The starting design was a 75-residue helical minibinder set against a bacterial SnoaL-like domain-containing protein. All structures and binding outcomes here were computed, and none was measured in an assay.

Target sequence: MKKLFFLLSALMLISFESTAQKSESEKKAIATVLDNWHKDAAEGNFDKYFGAMSDESIFIGTDATENWNKKQFIDFAKPYFDKGRAWDFKPVERHIYMDPSGKIAWFDELLDTWMKICRGSGVMVKEGKVWKVKHYVLSMTVPNDDVKDVIKIIAPKEDAQLQQIKSSK

Starting binder: SDEERYFEAFERYADAMDLAEASDDSSIRSEAMDAAFDALDEMERATGSGGFLAMYYQIRYSAERTREEFREADQ

Structure prediction before any mutation:
Amino acid sequence: MKKLFFLLSALMLISFESTAQKSESEKKAIATVLDNWHKDAAEGNFDKYFGAMSDESIFIGTDATENWNKKQFIDFAKPYFDKGRAWDFKPVERHIYMDPSGKIAWFDELLDTWMKICRGSGVMVKEGKVWKVKHYVLSMTVPNDDVKDVIKIIAPKEDAQLQQIKSSK
Amino acid sequence: SDEERYFEAFERYADAMDLAEASDDSSIRSEAMDAAFDALDEMERATGSGGFLAMYYQIRYSAERTREEFREADQ
Repeated sequence: MKKLFFLLSALMLISFESTAQKSESEKKAIATVLDNWHKDAAEGNFDKYFGAMSDESIFIGTDATENWNKKQFIDFAKPYFDKGRAWDFKPVERHIYMDPSGKIAWFDELLDTWMKICRGSGVMVKEGKVWKVKHYVLSMTVPNDDVKDVIKIIAPKEDAQLQQIKSSK
Repeated sequence: SDEERYFEAFERYADAMDLAEASDDSSIRSEAMDAAFDALDEMERATGSGGFLAMYYQIRYSAERTREEFREADQ
């Protein structure tokens, strides 16, 4: 009786510590998947890049018209990947958050890009033992001091685009 | 279609850049870079609004950087 109680208590403590270590290990695995994902675009590795995305994944680009399911995103990207000249986005900062199940994570990152600093944000899902990108939103960032000047540049196009979006509803 | 013209020009661009990047001869590199920028100009004429334009600008930025690097190396 007393030995069984101590054994069960030790197993619970080992399980709690293992759960915390598993969460940090999962975040490291997610970071590796995301790093390789961007590297695969830069290297034109089509099968690896799209293999890291879930079948029902959504990619949202920097233009307000760009909201693609996986097939649409493949159709857009394939000509560039076929020539090994897709995009080269370099991660420079990232934060990863896990839900209690350990099967869903969300993240944000800053990317060094031709558009300067972009923010990527998205959702990872664990399929079996492999983490995959389920949702990714890429956005340009604008320094606060430059917002007024950016608005002047983009307003004619975005005002017209807003009118079209509102009238199609 | 504009999309067909865009991607036909992109293929010529990519082939020209592959030649420039593989060559040690500055005359061959210069001619290949001229061909790459001719192709980029056709891509620009063929691009419509939307996703092609963003990729076109990324490609042009990368090509401009490569051309400047070759010019510096040849000096």

Binder helix 1 ran along the target's P79, Y80, K83 and R85, offering aromatic rings to the first two and acidic side chains to the basic pair. Helix 3 covered the target's F76 and loop residues A86, W87 and W114. Both helices met at target Y80.

## Round 1: I59F

With I59F made in helix 3, the binder was predicted to bind far better. Isoleucine had touched only target Y80, whereas phenylalanine also reached R85 and A86. The larger ring probably filled the space beside that loop, outweighing the loss of binder E11's salt bridge to target K83. This variant became the running best.

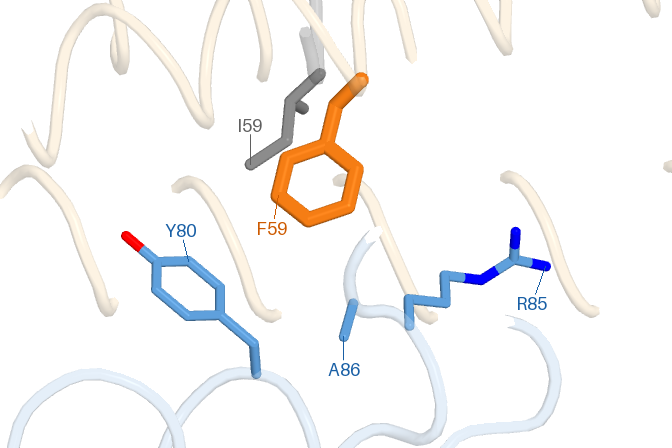
I59F beside target Y80, R85 and A86, with the old side chain gray, the new one orange and target residues blue. Only one of the repeated predictions is pictured each time, with dashes for its possible hydrogen bonds; some don't hold up in repeat predictions, and the text doesn't count them.

## Round 2: M55R

Edited by M55R, the binder was expected to bind far less strongly than the running best. This helix 3 methionine had nestled among target F76, Y80, A86 and W87, and the arginine variant could not be placed reliably. Burying a charge in such a nonpolar patch was the likely problem, and M55 stayed.

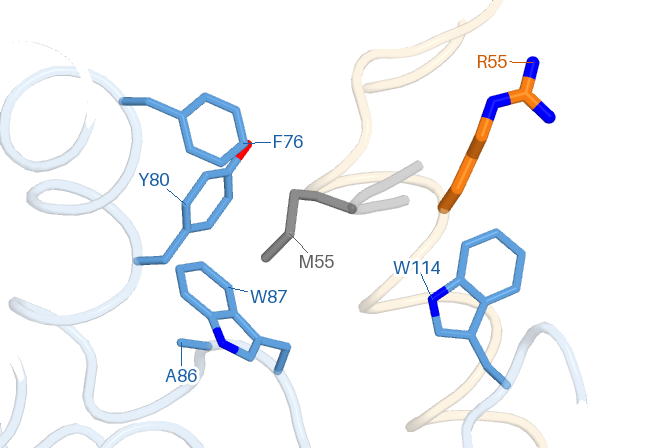
M55R laid onto the earlier design's pose, with target F76, Y80, A86, W87 and W114.

## Round 3: A54G

In the A54G variant, predicted binding was about as strong as in the running best. Alanine and glycine alike only grazed target W114 from helix 3, so the methyl group seemed to add little. Binder Q58 lost its contact with target W87 at no evident cost. The mutation was not kept.

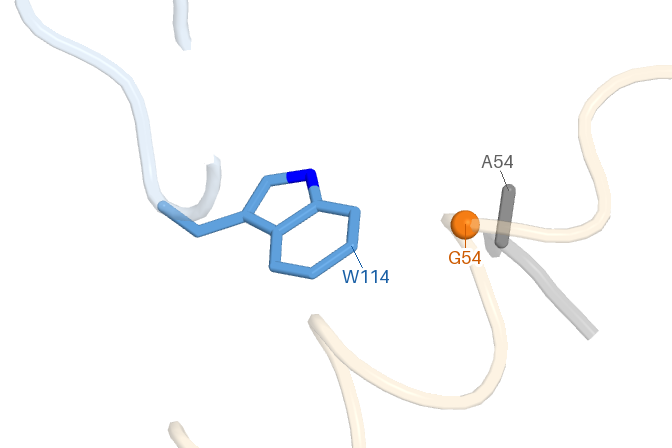
A54G next to target W114.

## Round 4: G51P

Making G51P gave a binder predicted to bind better. Glycine had only brushed target E66 and F76, while the proline ring rested against W68 and F76, and binder F52 also firmed up its contact with F76. Proline suits aromatic faces and may also have steadied this early part of helix 3. It was carried forward with I59F.

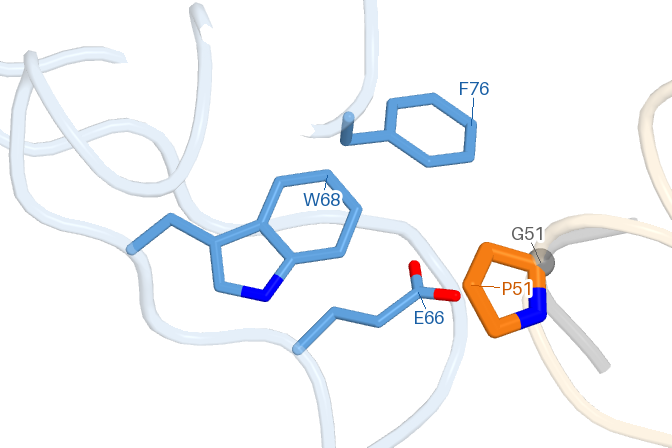
G51P with target E66, W68 and F76.

## Round 5: Y61D

Once given Y61D, the binder was computed to bind much less strongly. The helix 3 tyrosine had lain against target W114, and with aspartate no dependable binding arrangement emerged. A short, charged side chain cannot replace ring-to-ring packing, which this version of the binder apparently relied on. Y61 was retained.

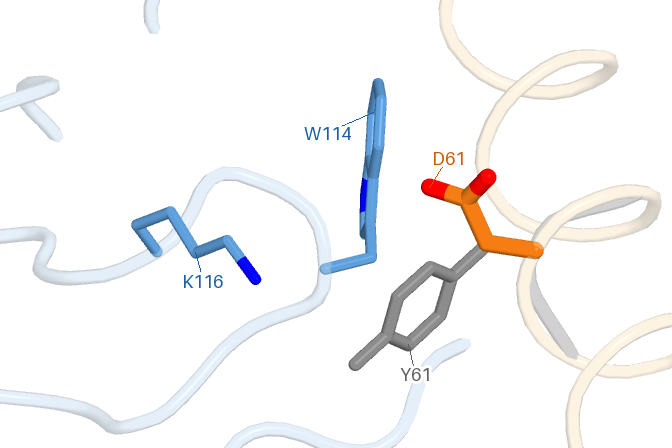
Y61D overlaid on the earlier design's pose, near target W114 and K116.

## Round 6: P51Q

The P51Q variant's modelled hold on the target roughly matched that of the running best. Glutamine kept proline's contact with target F76 but not with W68, while binder F52 lost target F76 and binder M55 lost target A86. The contacts do not explain why this cost so little, but proline evidently was not the only workable choice. The running best kept P51.

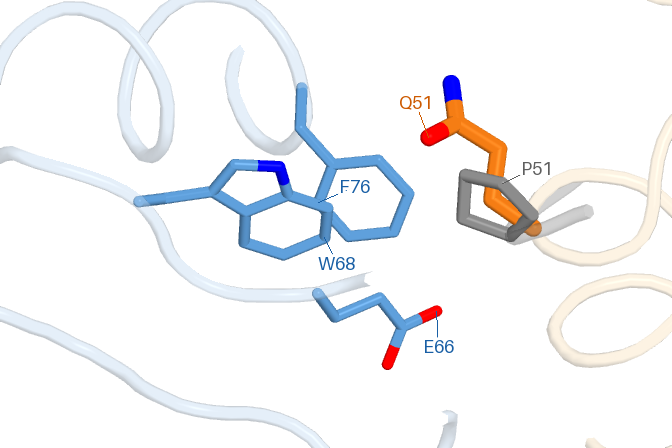
P51Q beside target E66, W68 and F76.

## Round 7: A14Q

With A14Q in helix 1, the binder was predicted to bind far worse. Alanine had sat directly against target K83, and the glutamine variant's placement was uncertain. There was probably too little room for a longer side chain where the helix passed the target, so alanine stayed.

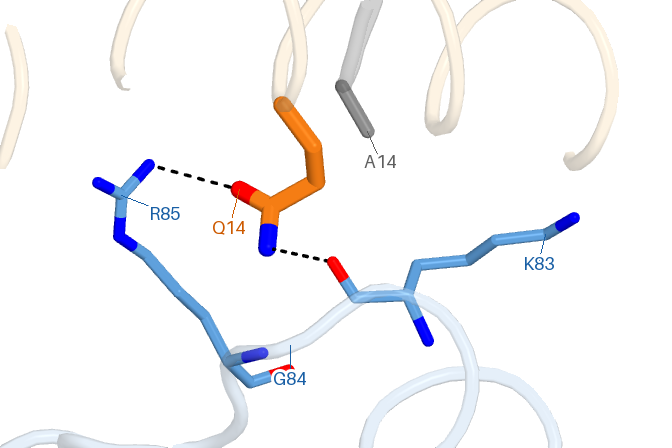
A14Q with target K83, G84 and R85.

## Round 8: Q58L

Mutated by Q58L, the binder was expected to bind far less strongly. From helix 3, glutamine had hydrogen-bonded to the target's A86 backbone and W114 while leaning on W87 and W114. The leucine variant yielded no trustworthy complex, plausibly because its side chain could not satisfy those polar partners. It was dropped.

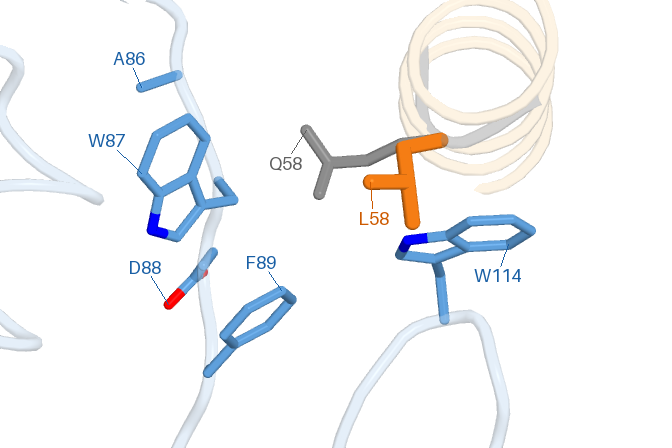
Q58L laid onto the earlier design's pose, among target A86, W87, D88, F89 and W114.

## Round 9: D15E

In the D15E variant, computed binding was about level with the running best. The helix 1 aspartate had formed a salt bridge with target K83, whereas glutamate found no steady partner. Binder E11 took over that bridge, which may have compensated. Among other shifts, binder A14 lost touch with K83, and binder Q58 traded its hydrogen bond to target W114 for one to the D88 backbone. D15 stayed.

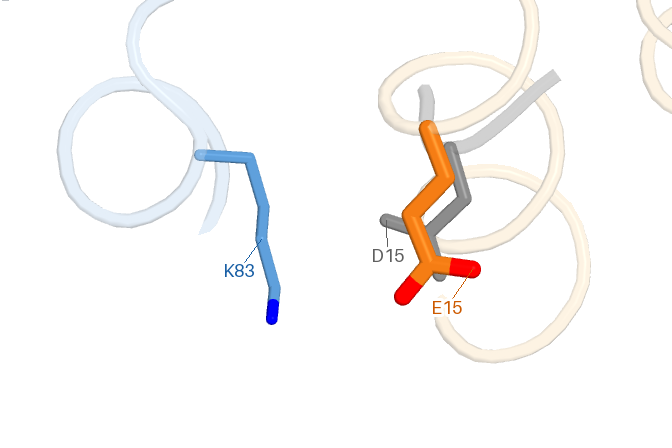
D15E near target K83.

## Round 10: A14E

Introducing A14E left the binder predicted to bind far worse. Alanine's close fit against target K83 gave way to a complex that could not be modelled with confidence. An acid might seem a natural partner for lysine, but glutamate fared as poorly as glutamine, suggesting that size mattered more than charge. The mutation was discarded.

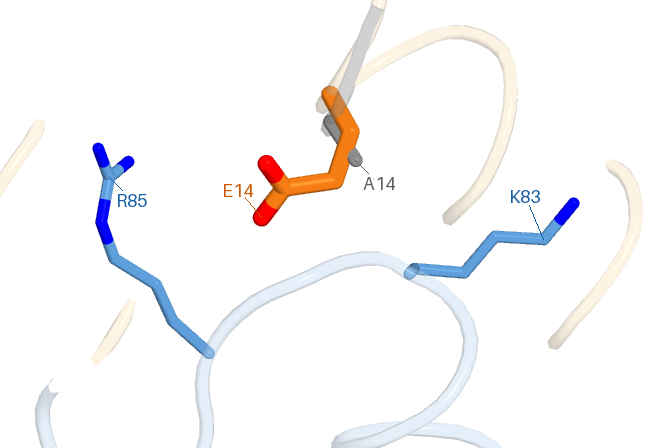
A14E beside target K83 and R85.

## Round 11: Y6F

Edited by Y6F in helix 1, the binder was modelled as binding far less strongly. The ring still lay against target Y80, but the hydrogen bond to it vanished with the hydroxyl. Binder F10, P51 and F52 also lost contacts with target R85, W68 and F76 respectively, although binder Q58, F59 and Y61 gained others. The hydrogen bond may have helped seat the whole binder, and Y6 was kept.

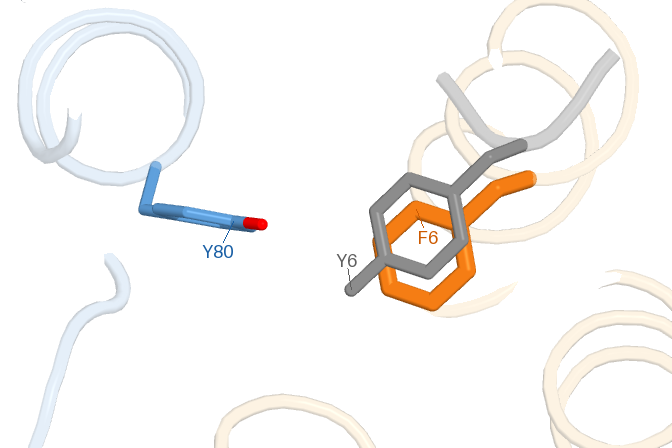
Y6F against target Y80.

## Round 12: E21W

For the E21W variant, predicted binding was weaker than in the running best. The helix 1 glutamate had made a salt bridge with target R85. Tryptophan can stack on arginine, but here it made no lasting contact, and binder M17 lost R85 too. Charge pairing seemed the better match, so E21 remained.

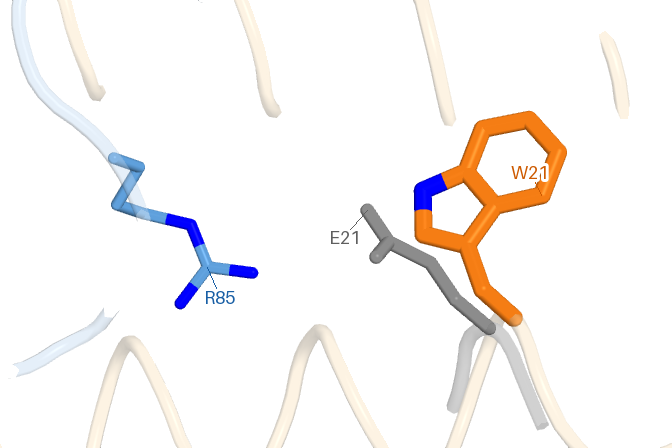
E21W near target R85.

## Round 13: F10Q

With F10Q made, the binder was expected to bind far worse. This helix 1 ring had spanned target Y80, K83 and R85, and the glutamine variant had no well-defined position on the target. Lysine and arginine have long nonpolar stems, which, like the tyrosine ring, probably favored a broad hydrophobic neighbor over an amide. F10 stayed.

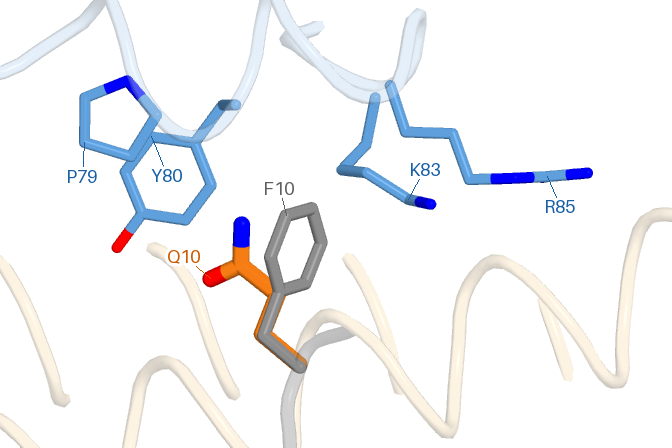
F10Q superimposed on the earlier design's pose, with target P79, Y80, K83 and R85.

## Round 14: Y6M

Carrying Y6M, the binder was predicted to bind less strongly. Methionine only skimmed target Y80, where tyrosine had both packed and hydrogen-bonded, and binder Q58 lost its hydrogen bond to target W114. This again pointed to the value of the hydroxyl, though the contacts leave unclear why methionine cost less than phenylalanine. It was not adopted.

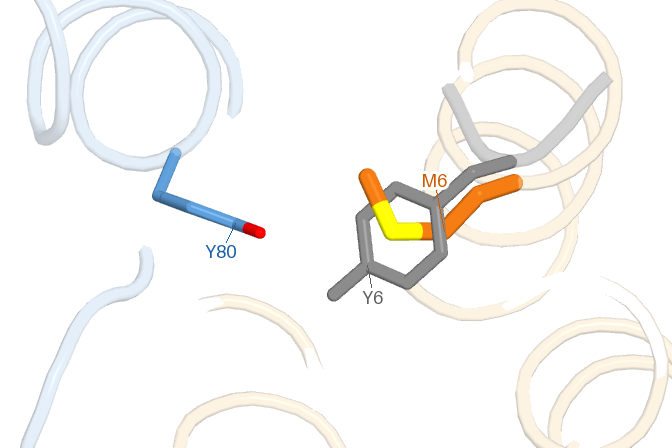
Y6M beside target Y80.

## Round 15: F52H

In the F52H variant, computed binding was stronger than in the running best. Phenylalanine had contacted target F76 from helix 3. Histidine kept that contact and added both packing and a hydrogen bond with target Y80. A ring bearing polar nitrogens probably suited a spot bordered by both phenylalanine and tyrosine. F52H joined I59F and G51P in the running best.

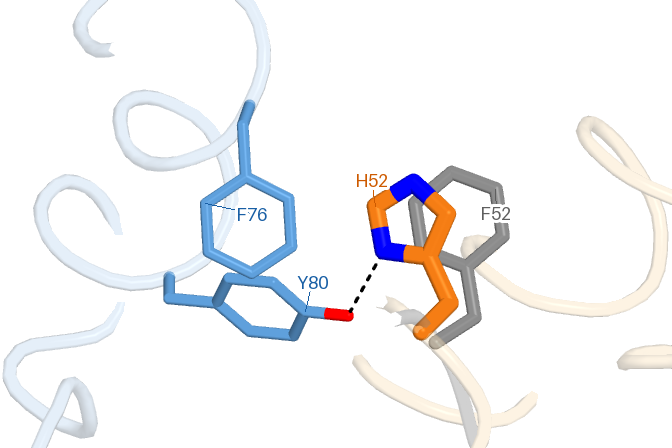
F52H with target F76 and Y80.

## Round 16: Q58W

With Q58W in place, the binder was predicted to bind about equally well. Tryptophan preserved the hydrogen bond to the target's A86 backbone and the packing with W87 and W114, adding contact with D88 but losing the hydrogen bond to W114. Unlike leucine, it has a side-chain hydrogen-bond donor, which may be why it was tolerated. The running best kept Q58.

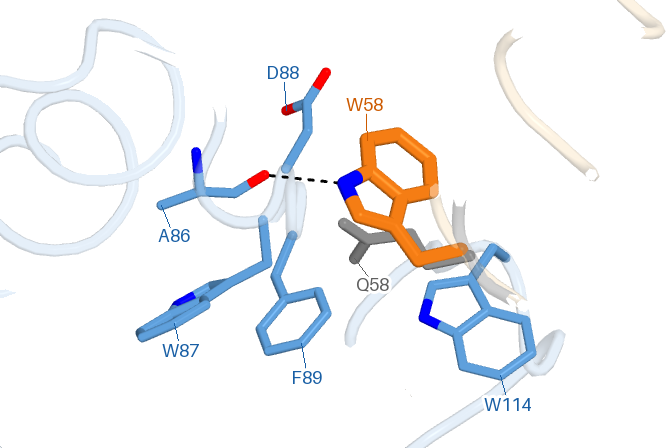
Q58W among target A86, W87, D88, F89 and W114.

## Round 17: A54I

Altered by A54I, the binder was expected to bind about as strongly as before. Isoleucine reached target W114 and M115, where alanine had scarcely met W114, yet the extra contact brought no clear gain. With glycine also tolerated, this position looked peripheral. A54 stayed.

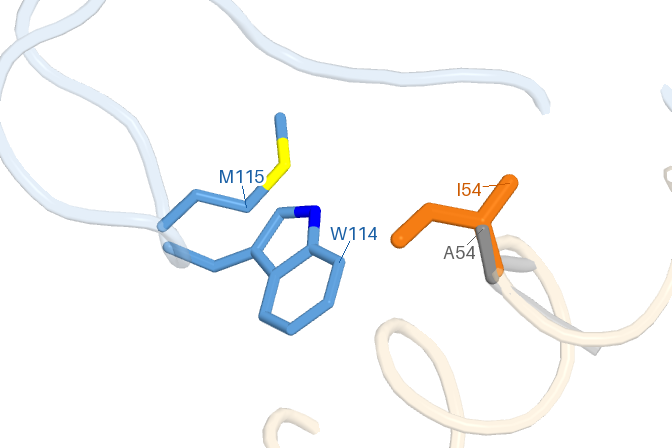
A54I next to target W114 and M115.

## Round 18: Y61D

In the Y61D variant, now built on the design containing H52, predicted binding was about as strong as in the running best. Aspartate only grazed target W114, against which tyrosine had rested. The same mutation had been very costly in round 5, and the two backgrounds differed only by F52H. Histidine's added hold on target Y80 may have made the packing at position 61 dispensable. The mutation was not carried forward.

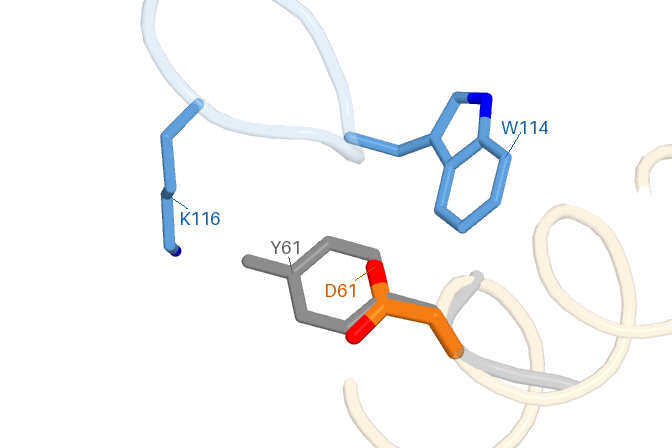
Y61D with target W114 and K116.

## The overall best

The best design combined I59F, G51P and F52H. It was predicted to bind far better than the start, with a confidently modelled interface.

Final binder: SDEERYFEAFERYADAMDLAEASDDSSIRSEAMDAAFDALDEMERATGSGPHLAMYYQFRYSAERTREEFREADQ

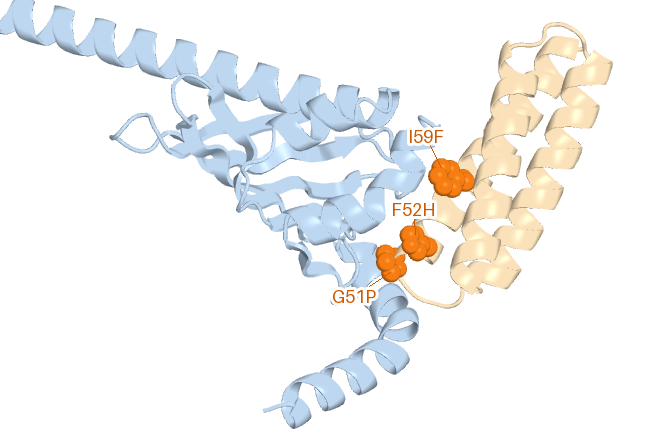
The whole final complex, with the target pale blue, the binder pale orange and the side chains changed by G51P, F52H and I59F as orange spheres.

## What this target wants

The predictions favored surrounding target Y80 from both binder helices, with a hydrogen-bonding tyrosine at 6, a histidine at 52, phenylalanines at 10 and 59, and a nonpolar methionine at 55. Beside target W68 and F76, proline at binder position 51 did better than glycine, and glutamine did about as well as proline. Binder position 58 appeared to need a donor for the target's A86 backbone, which either glutamine or tryptophan supplied.

Along target K83 and R85, the favored binder had a small alanine at 14 and acidic residues at 15, 18 and 21, though 18 was never varied. Near target W114, binder position 54 was permissive, while the tyrosine at 61 could be spared only once H52 was present.

The predictions argued against a charge at binder position 55, longer side chains at 14, an amide in place of the ring at 10, and trading the acid at 21 for bulk. They also disfavored giving up side-chain hydrogen bonding at 6 or 58, even through a mutation as small as tyrosine to phenylalanine.